# Changing a nanobody against a Nocardioides DUF1697 protein

The target is a DUF1697 domain-containing protein from Nocardioides.

Target sequence: MQVAFFRNLNLGQRRSPSRVQLLAAFADEGAVDVLSHQGNGTVAFRHPVGRSPQDLADAVVTRLGPLCEYDDVVLVRAVDWLRDLGLASYPDGCELTLMDGPGPFPEPLPWEPDRGEVTVLAAGARHAIVLNHRDRRSNGTPVVEWRLGVPATSRGAGTVLRLLERLER

Starting nanobody, numbered sequentially along the chain: QVQLQESGGGLVQAGGSLRLSCAGSGRTFSIALQAWFRQAPGKEREFVSSIIAASGSTVYRDSVKGRFTIARDNAANAVYLQMNSLKPEDTAVYYCAALLVGDNKFYWGQGTQVTVSS

The predicted pose of the binder on its target:
Amino acid sequence: MQVAFFRNLNLGQRRSPSRVQLLAAFADEGAVDVLSHQGNGTVAFRHPVGRSPQDLADAVVTRLGPLCEYDDVVLVRAVDWLRDLGLASYPDGCELTLMDGPGPFPEPLPWEPDRGEVTVLAAGARHAIVLNHRDRRSNGTPVVEWRLGVPATSRGAGTVLRLLERLER
Amino acid sequence: QVQLQESGGGLVQAGGSLRLSCAGSGRTFSIALQAWFRQAPGKEREFVSSIIAASGSTVYRDSVKGRFTIARDNAANAVYLQMNSLKPEDTAVYYCAALLVGDNKFYWGQGTQVTVSS
């Protein structure tokens, strides 16, 4: 089981698919057990044997271009990898920021850019966990993108935990 | 395992002050960050303040900035929250939290009740 995290996708909005379009695009690429979680382009799925789950999600993005003009990045993570992050110990106000970066932050963690509105608490090559000091706006993505120079996308830690709970049923 | 214990909560009139303390016990550990969170009845737990152990850098929730002060005693490996000019909206259970060096988990205390009467 895999989860696709679409950057800047808001179901039904301008240059984003409807839920029906998104689910159909996954099915057309051979995905099964497809679950769209909330409205922000968080999609759980199973991929065919022998196909990269990231390649499948990238092909979904390609299909969405002609349908709704969606043209952005998708990042795929295994459900077991997400469970191993230890998000349950973090408060709901923390964000999981995903990226496929060239490596860890050069700064020692925890890191507070410019006494900024966030603290980067933990990170690996493919994620950061960010404590957001402001209201529920996503602030992890701009910090990671600015510092690492790669596309990123964020979800609330609580949102990811609720998805993982749904998938255990 | 690491256990955190809060103390110093209680009942206080609006405009009053309280000082919360948090100390850790258990196995030997190094602190990367210490923080205070709070939870009012029927609400989600929210960030109040944090301090990075190595740099001493502090952050505050906007609604407490200028009224609350977080401080760390490195020798005692303890963290404090001085709460001045308390308001009824500060009424909550206050939780001490810590992130350890090389750990990807927050460790939480049991909480201490702060009640601010009008």

All structures and binding effects here are computed rather than measured, and they may be mistaken.

## CDR3 and the target around Y90

Does N104->F weaken the interaction between the starting binder and the target?

No, the predicted interaction is essentially unaffected. The binder's N104, in CDR3, hydrogen-bonds to target Y90 through its backbone, and phenylalanine keeps that bond without adding packing. A backbone contact can survive a very different side chain. The starting design remains the current lead.

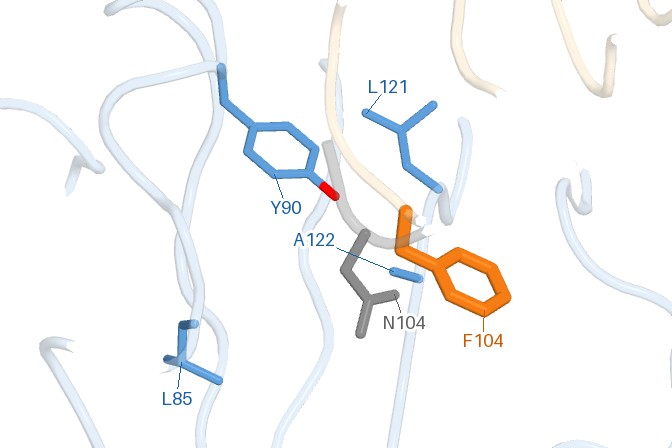
Close-up of N104->F near target L85 and Y90, with the old side chain gray, the new one orange and target residues blue. Dashes in these pictures mark polar contacts in a single prediction; some don't hold up in repeat predictions, and the text doesn't count them.

Does a design combining I52->Y, N104->W and K105->V improve on the current lead?

No, predicted binding declines sharply. In the lead, I52 of CDR2 packs against target P110 and E112, N104 bonds to Y90, and K105 only grazes S89 and Y90. The new design has no reliable placement on the target, and this result alone cannot say which change is responsible.

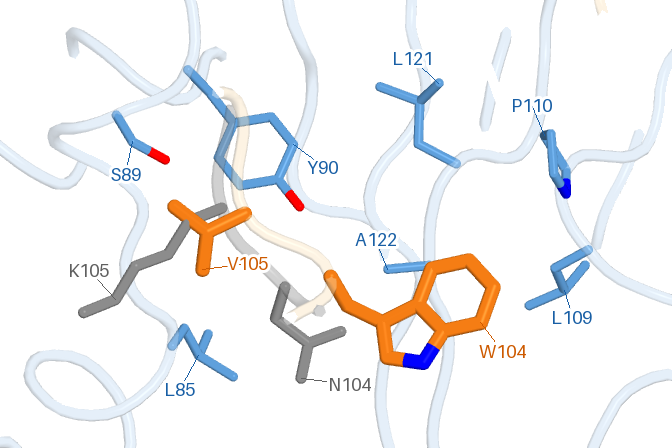
N104->W and K105->V overlaid on the earlier design's pose, near target L85, S89 and Y90.

## CDR1, CDR2 and the surface around P110

Is A32->V better, worse or a tie?

Much worse, by prediction. The binder's A32, in CDR1, rests its methyl group against the ring of target P110. With valine, the binding position becomes uncertain. Both residues are nonpolar, so the likely trouble is a branched side chain in a space suited to alanine.

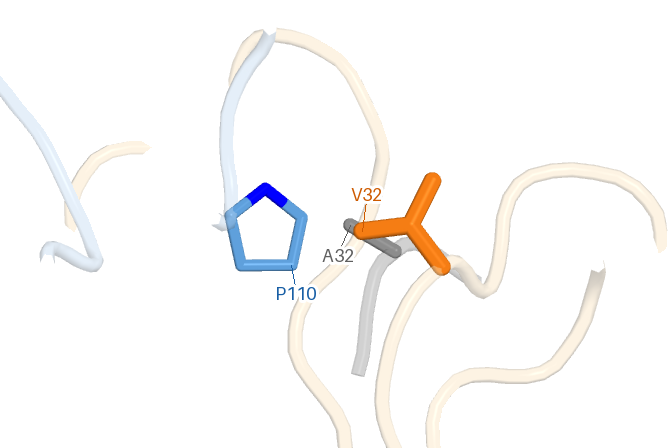
A32->V beside target P110.

In which direction does I52->T push binding?

Steeply downward in the prediction, with no dependable bound arrangement. Isoleucine offers a hydrocarbon surface to target P110 and E112. Threonine is similarly branched but shorter and more polar, so it probably cannot supply the same packing.

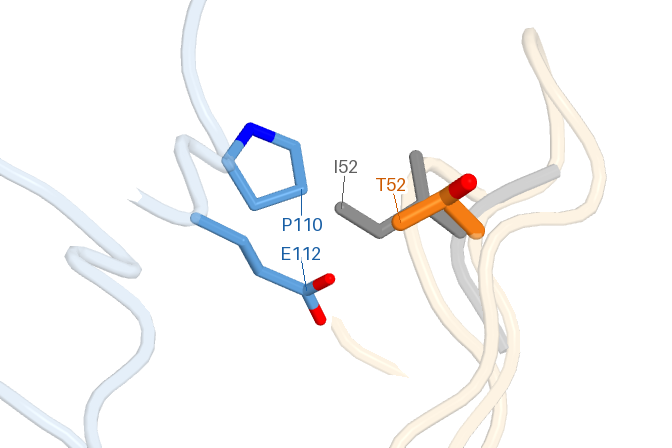
I52->T overlaid on the earlier design's pose, with target P110 and E112.

Which way does binding move with A32->T?

Downward, as modelled, though less far than with valine. The fit of alanine against target P110 again gives way to an uncertain placement. Threonine has roughly valine's shape, which suggests that adding polarity does not solve the problem of size.

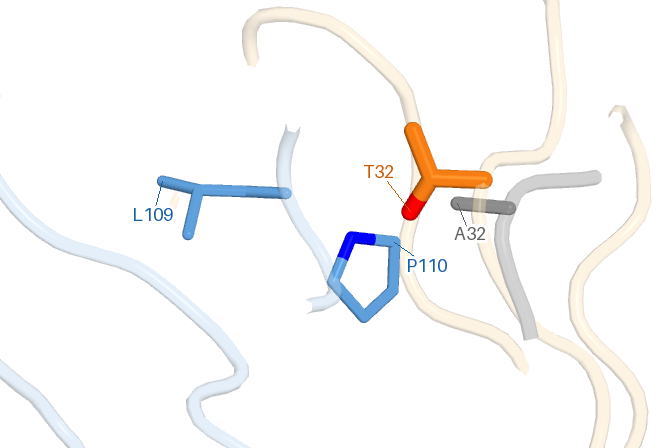
A32->T near target L109 and P110.

Does I52->Y on its own weaken the interaction?

Yes, it is predicted to weaken it greatly, leaving no convincing complex. This change is therefore enough to cause a loss like that of the earlier triple design. Since both a smaller residue and a large aromatic one fare badly, the patch at target P110 and E112 seems to call for isoleucine's particular shape and nonpolar character.

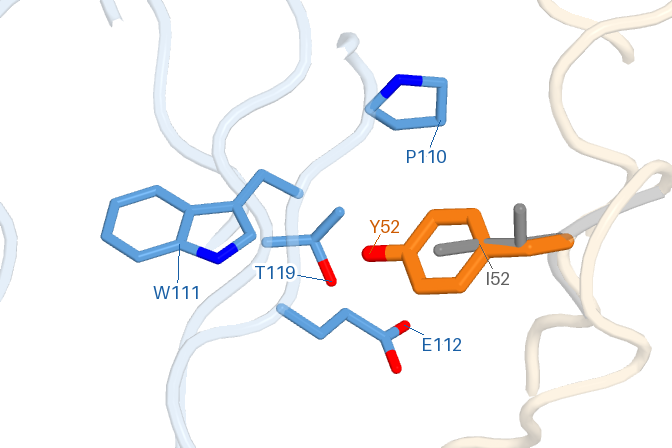
I52->Y overlaid on the earlier design's pose, near target P110, W111 and E112.

Does the S50->R design bind better than the current lead?

No, computed binding declines. The binder's S50, in CDR2, lightly brushes target E112 and H133. Arginine could in principle pair with the glutamate, but the design finds no trustworthy position on the target. There may be too little room for such a long, charged side chain.

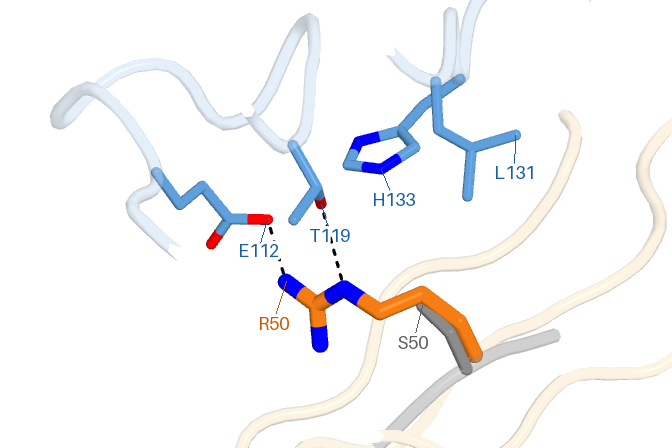
S50->R near target E112, L131 and H133.

Taken together, are I52->P, L99->F and F106->Y better, worse or a tie?

Far worse, the prediction says, and how this design would dock is unclear. All the changes disturb existing contacts: I52 lies against target P110 and E112, L99 of CDR3 against L121, and F106 against S89, Y90, P91 and L121. The sensitivity of position 52 makes proline a suspect, but the effects cannot be separated.

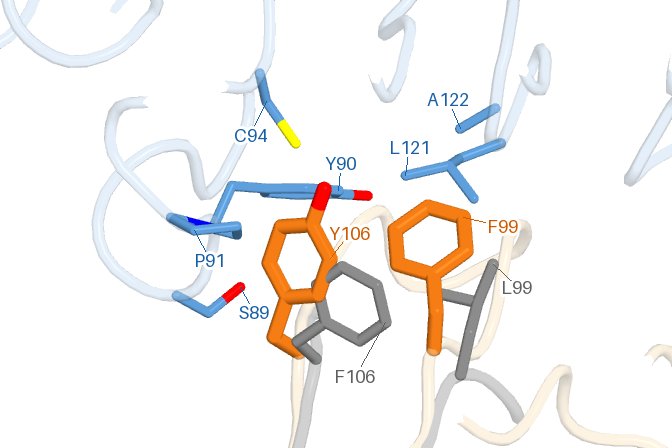
L99->F and F106->Y overlaid on the earlier design's pose, near target Y90, P91 and L121.

Where does A32->P push binding?

Downward, according to the model, and the contact with target P110 can no longer be placed with confidence. Proline adds bulk and also constrains the backbone. Every replacement tried here is larger than alanine and loses ground, consistent with a tight fit.

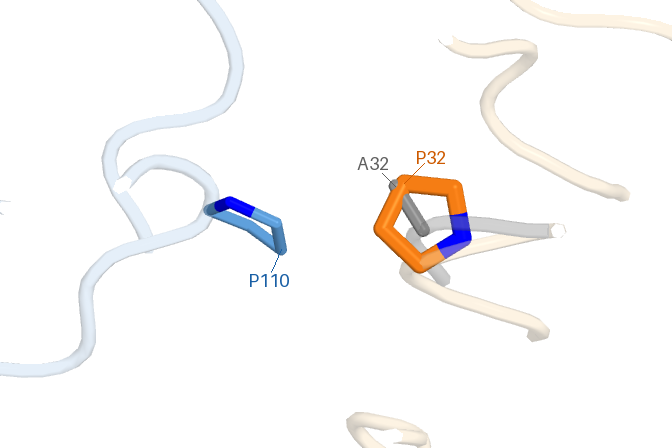
A32->P next to target P110.

## CDR3 along S89 to P91

Which direction does binding move with F106->R?

Far downward in the prediction. The binder's F106 makes a backbone hydrogen bond to target S89, while its ring nestles among S89, Y90, P91 and L121. With arginine, no credible bound position emerges. A flexible, charged side chain is probably a poor substitute for a flat ring on this largely nonpolar patch.

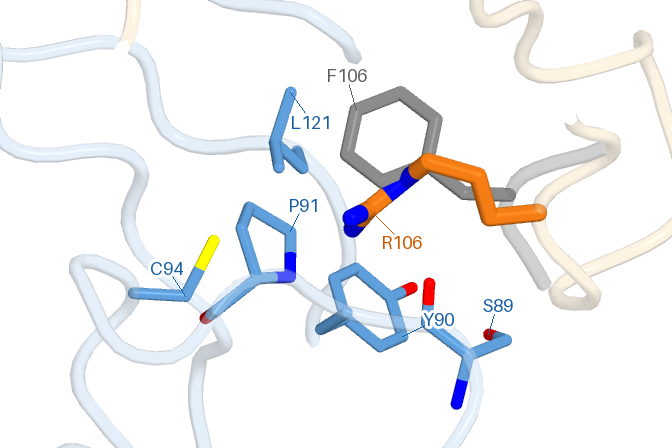
F106->R overlaid on the earlier design's pose, with target S89, Y90, P91 and L121.

Does K105->V alone weaken the interaction?

No, the modelled interaction is about the same. Lysine hardly reaches target S89 and Y90, whereas valine packs against S89 without any clear benefit. The positive charge appears dispensable, and the starting design is still the current lead.

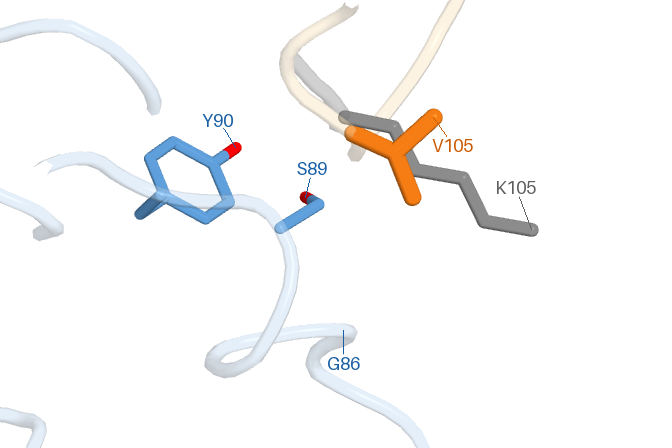
K105->V near target G86, S89 and Y90.

## The surface from P110 to H133

Does L33->F improve binding over the current lead?

Yes, predicted binding improves greatly. Leucine at this CDR1 position packs only against target P110. Phenylalanine keeps that contact and extends to T119, L121 and L131, so its broad ring plausibly covers a nonpolar strand surface that leucine leaves unfilled.

Elsewhere, binder D62 gains a salt bridge with target R134, and binder F37 loses its contact with L131. This design becomes the current lead.

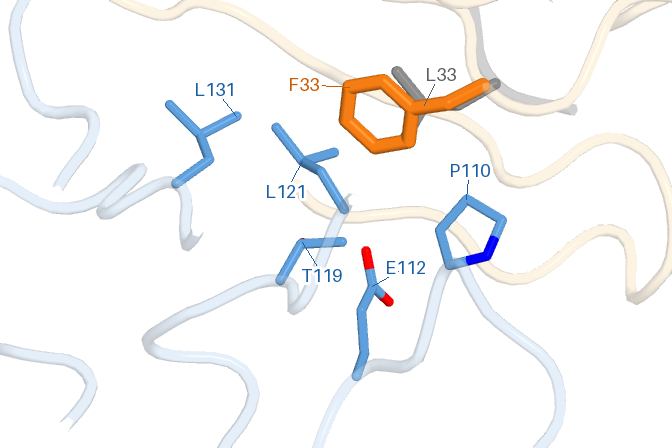
L33->F among target P110, T119, L121 and L131.

Is the combination of S57->A, V59->T and F106->Y better, worse or a tie?

Much worse, as computed, with no reliable docking. Alanine removes the hydroxyl of binder S57, which hydrogen-bonds to target E112. Threonine adds polarity where V59 meets H133, and tyrosine adds a hydroxyl to the well-packed F106 ring. Any of these could contribute. Both designs containing F106->Y do badly, but neither isolates it.

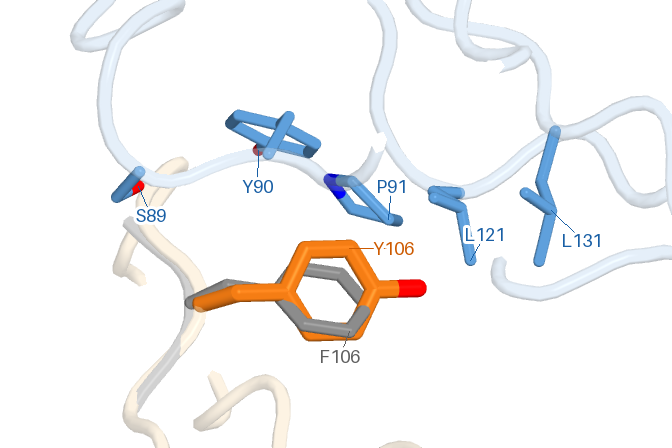
F106->Y overlaid on the earlier design's pose, near target S89, Y90, P91 and L121.

In which direction does V59->N push binding?

Downward, by prediction. Valine in CDR2 packs against target H133. Asparagine keeps that contact and adds a hydrogen bond to E112, while binder F37 regains L131. These contacts do not explain the decline, though one possibility is that the new bond fails to repay the cost of stripping water from a polar amide.

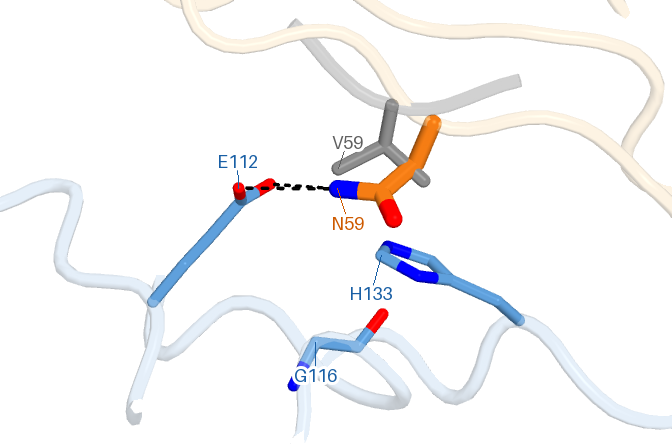
V59->N with target E112 and H133.

## CDR3 near L121, Y90 and L85

Which way does binding move with L99->M?

It is expected to fall. The binder's leucine packs against target L121, and methionine touches Y90 as well. The wider reach gives no obvious reason for a loss, although methionine is more flexible and may cost more to hold in place.

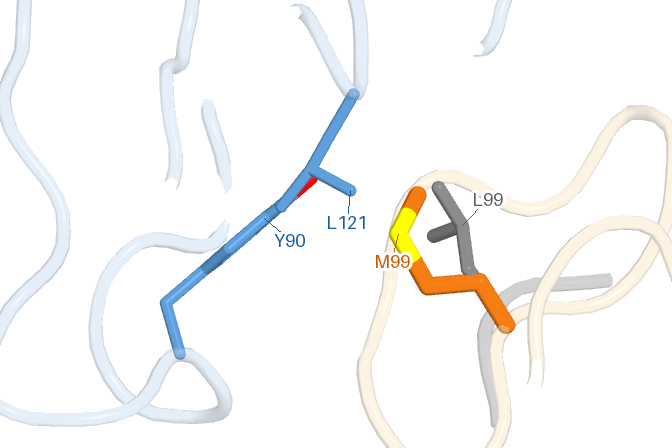
L99->M near target Y90 and L121.

Does K105->G weaken the interaction?

No, the predicted interaction tightens substantially. Like lysine, glycine only skims target S89 and Y90, now along with G86. The other difference is that binder E46 comes near the like-charged target D135, so the contacts do not account for the gain.

Because valine made little difference here, losing the charge is unlikely to be the whole reason. Glycine may let CDR3 bend or settle in a way that larger residues prevent. The current lead now carries L33->F and K105->G.

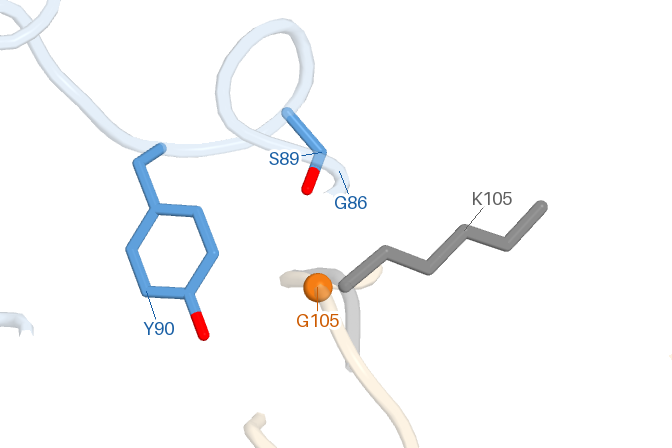
K105->G beside target G86, S89 and Y90.

Does a design with F29->D, D103->E and N104->P improve on the current lead?

Yes, modelled binding improves. Binder positions 29, in CDR1, and 103, in CDR3, make no lasting target contact before or after. In the current lead, N104 has only glancing contact with target D84, L85, G86 and Y90, whereas proline packs against L85. Binder G105 also gains a backbone hydrogen bond to Y90, and binder E44 now touches the like-charged D92.

Proline may help shape the turn beside glycine, but no single change can be given the credit. All three are carried forward.

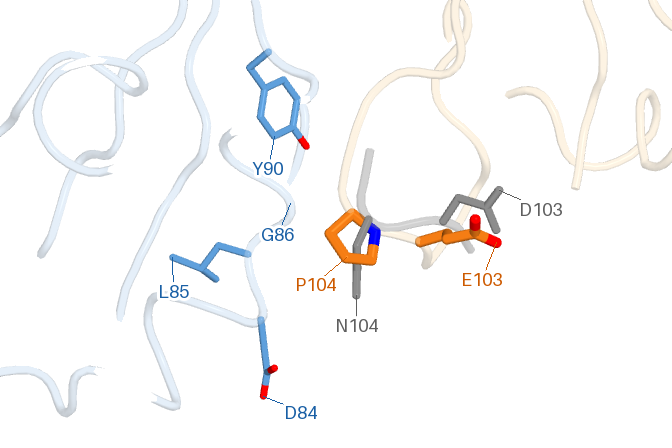
N104->P and D103->E near target D84, L85, G86 and Y90.

## What this target wants from a binder

The best design overall carries F29->D, L33->F, D103->E, N104->P and K105->G. It is predicted to bind far better than the start, with a confidently modelled interface.

Final sequence: QVQLQESGGGLVQAGGSLRLSCAGSGRTDSIAFQAWFRQAPGKEREFVSSIIAASGSTVYRDSVKGRFTIARDNAANAVYLQMNSLKPEDTAVYYCAALLVGEPGFYWGQGTQVTVSS

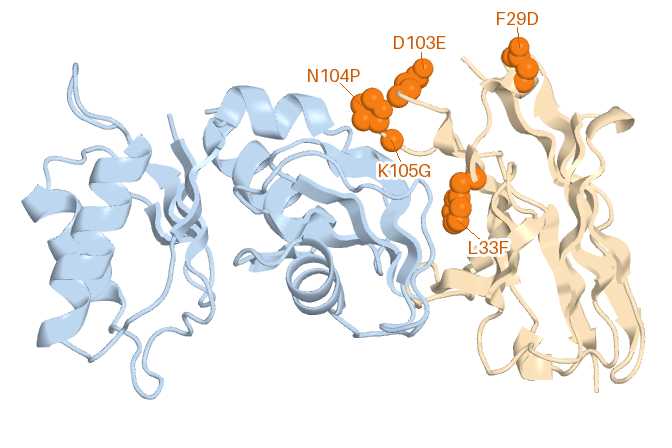
The whole final complex, with the target pale blue, the binder pale orange and side chains that differ from the start as orange spheres.

The predictions favor closely fitted nonpolar side chains around target P110: a small alanine at binder position 32, isoleucine at 52, and phenylalanine at 33 to reach across to T119, L121 and L131. Nearby, they favor a small serine at 50 and valine at 59 against H133. Binder S57 keeps its hydrogen bond to E112, though it is never tested alone.

In CDR3, they favor leucine at 99 against target L121, phenylalanine at 106 against S89 to P91 and L121, and glycine at 105. Proline at 104 suits L85, with the caveat that it arrives alongside other changes.

The framework contributes untested contacts. Binder F37 and W108 pack against target P91, W108 bonds to the backbone of S89, and F47 meets L131 and H133. Binder R61 and D62 form salt bridges with D135 and R134, respectively.

The predictions argue against extra bulk at binder position 32, threonine or tyrosine at 52, and arginine at 50 or 106. They also disfavor asparagine at 59 and methionine at 99, even though both add contacts.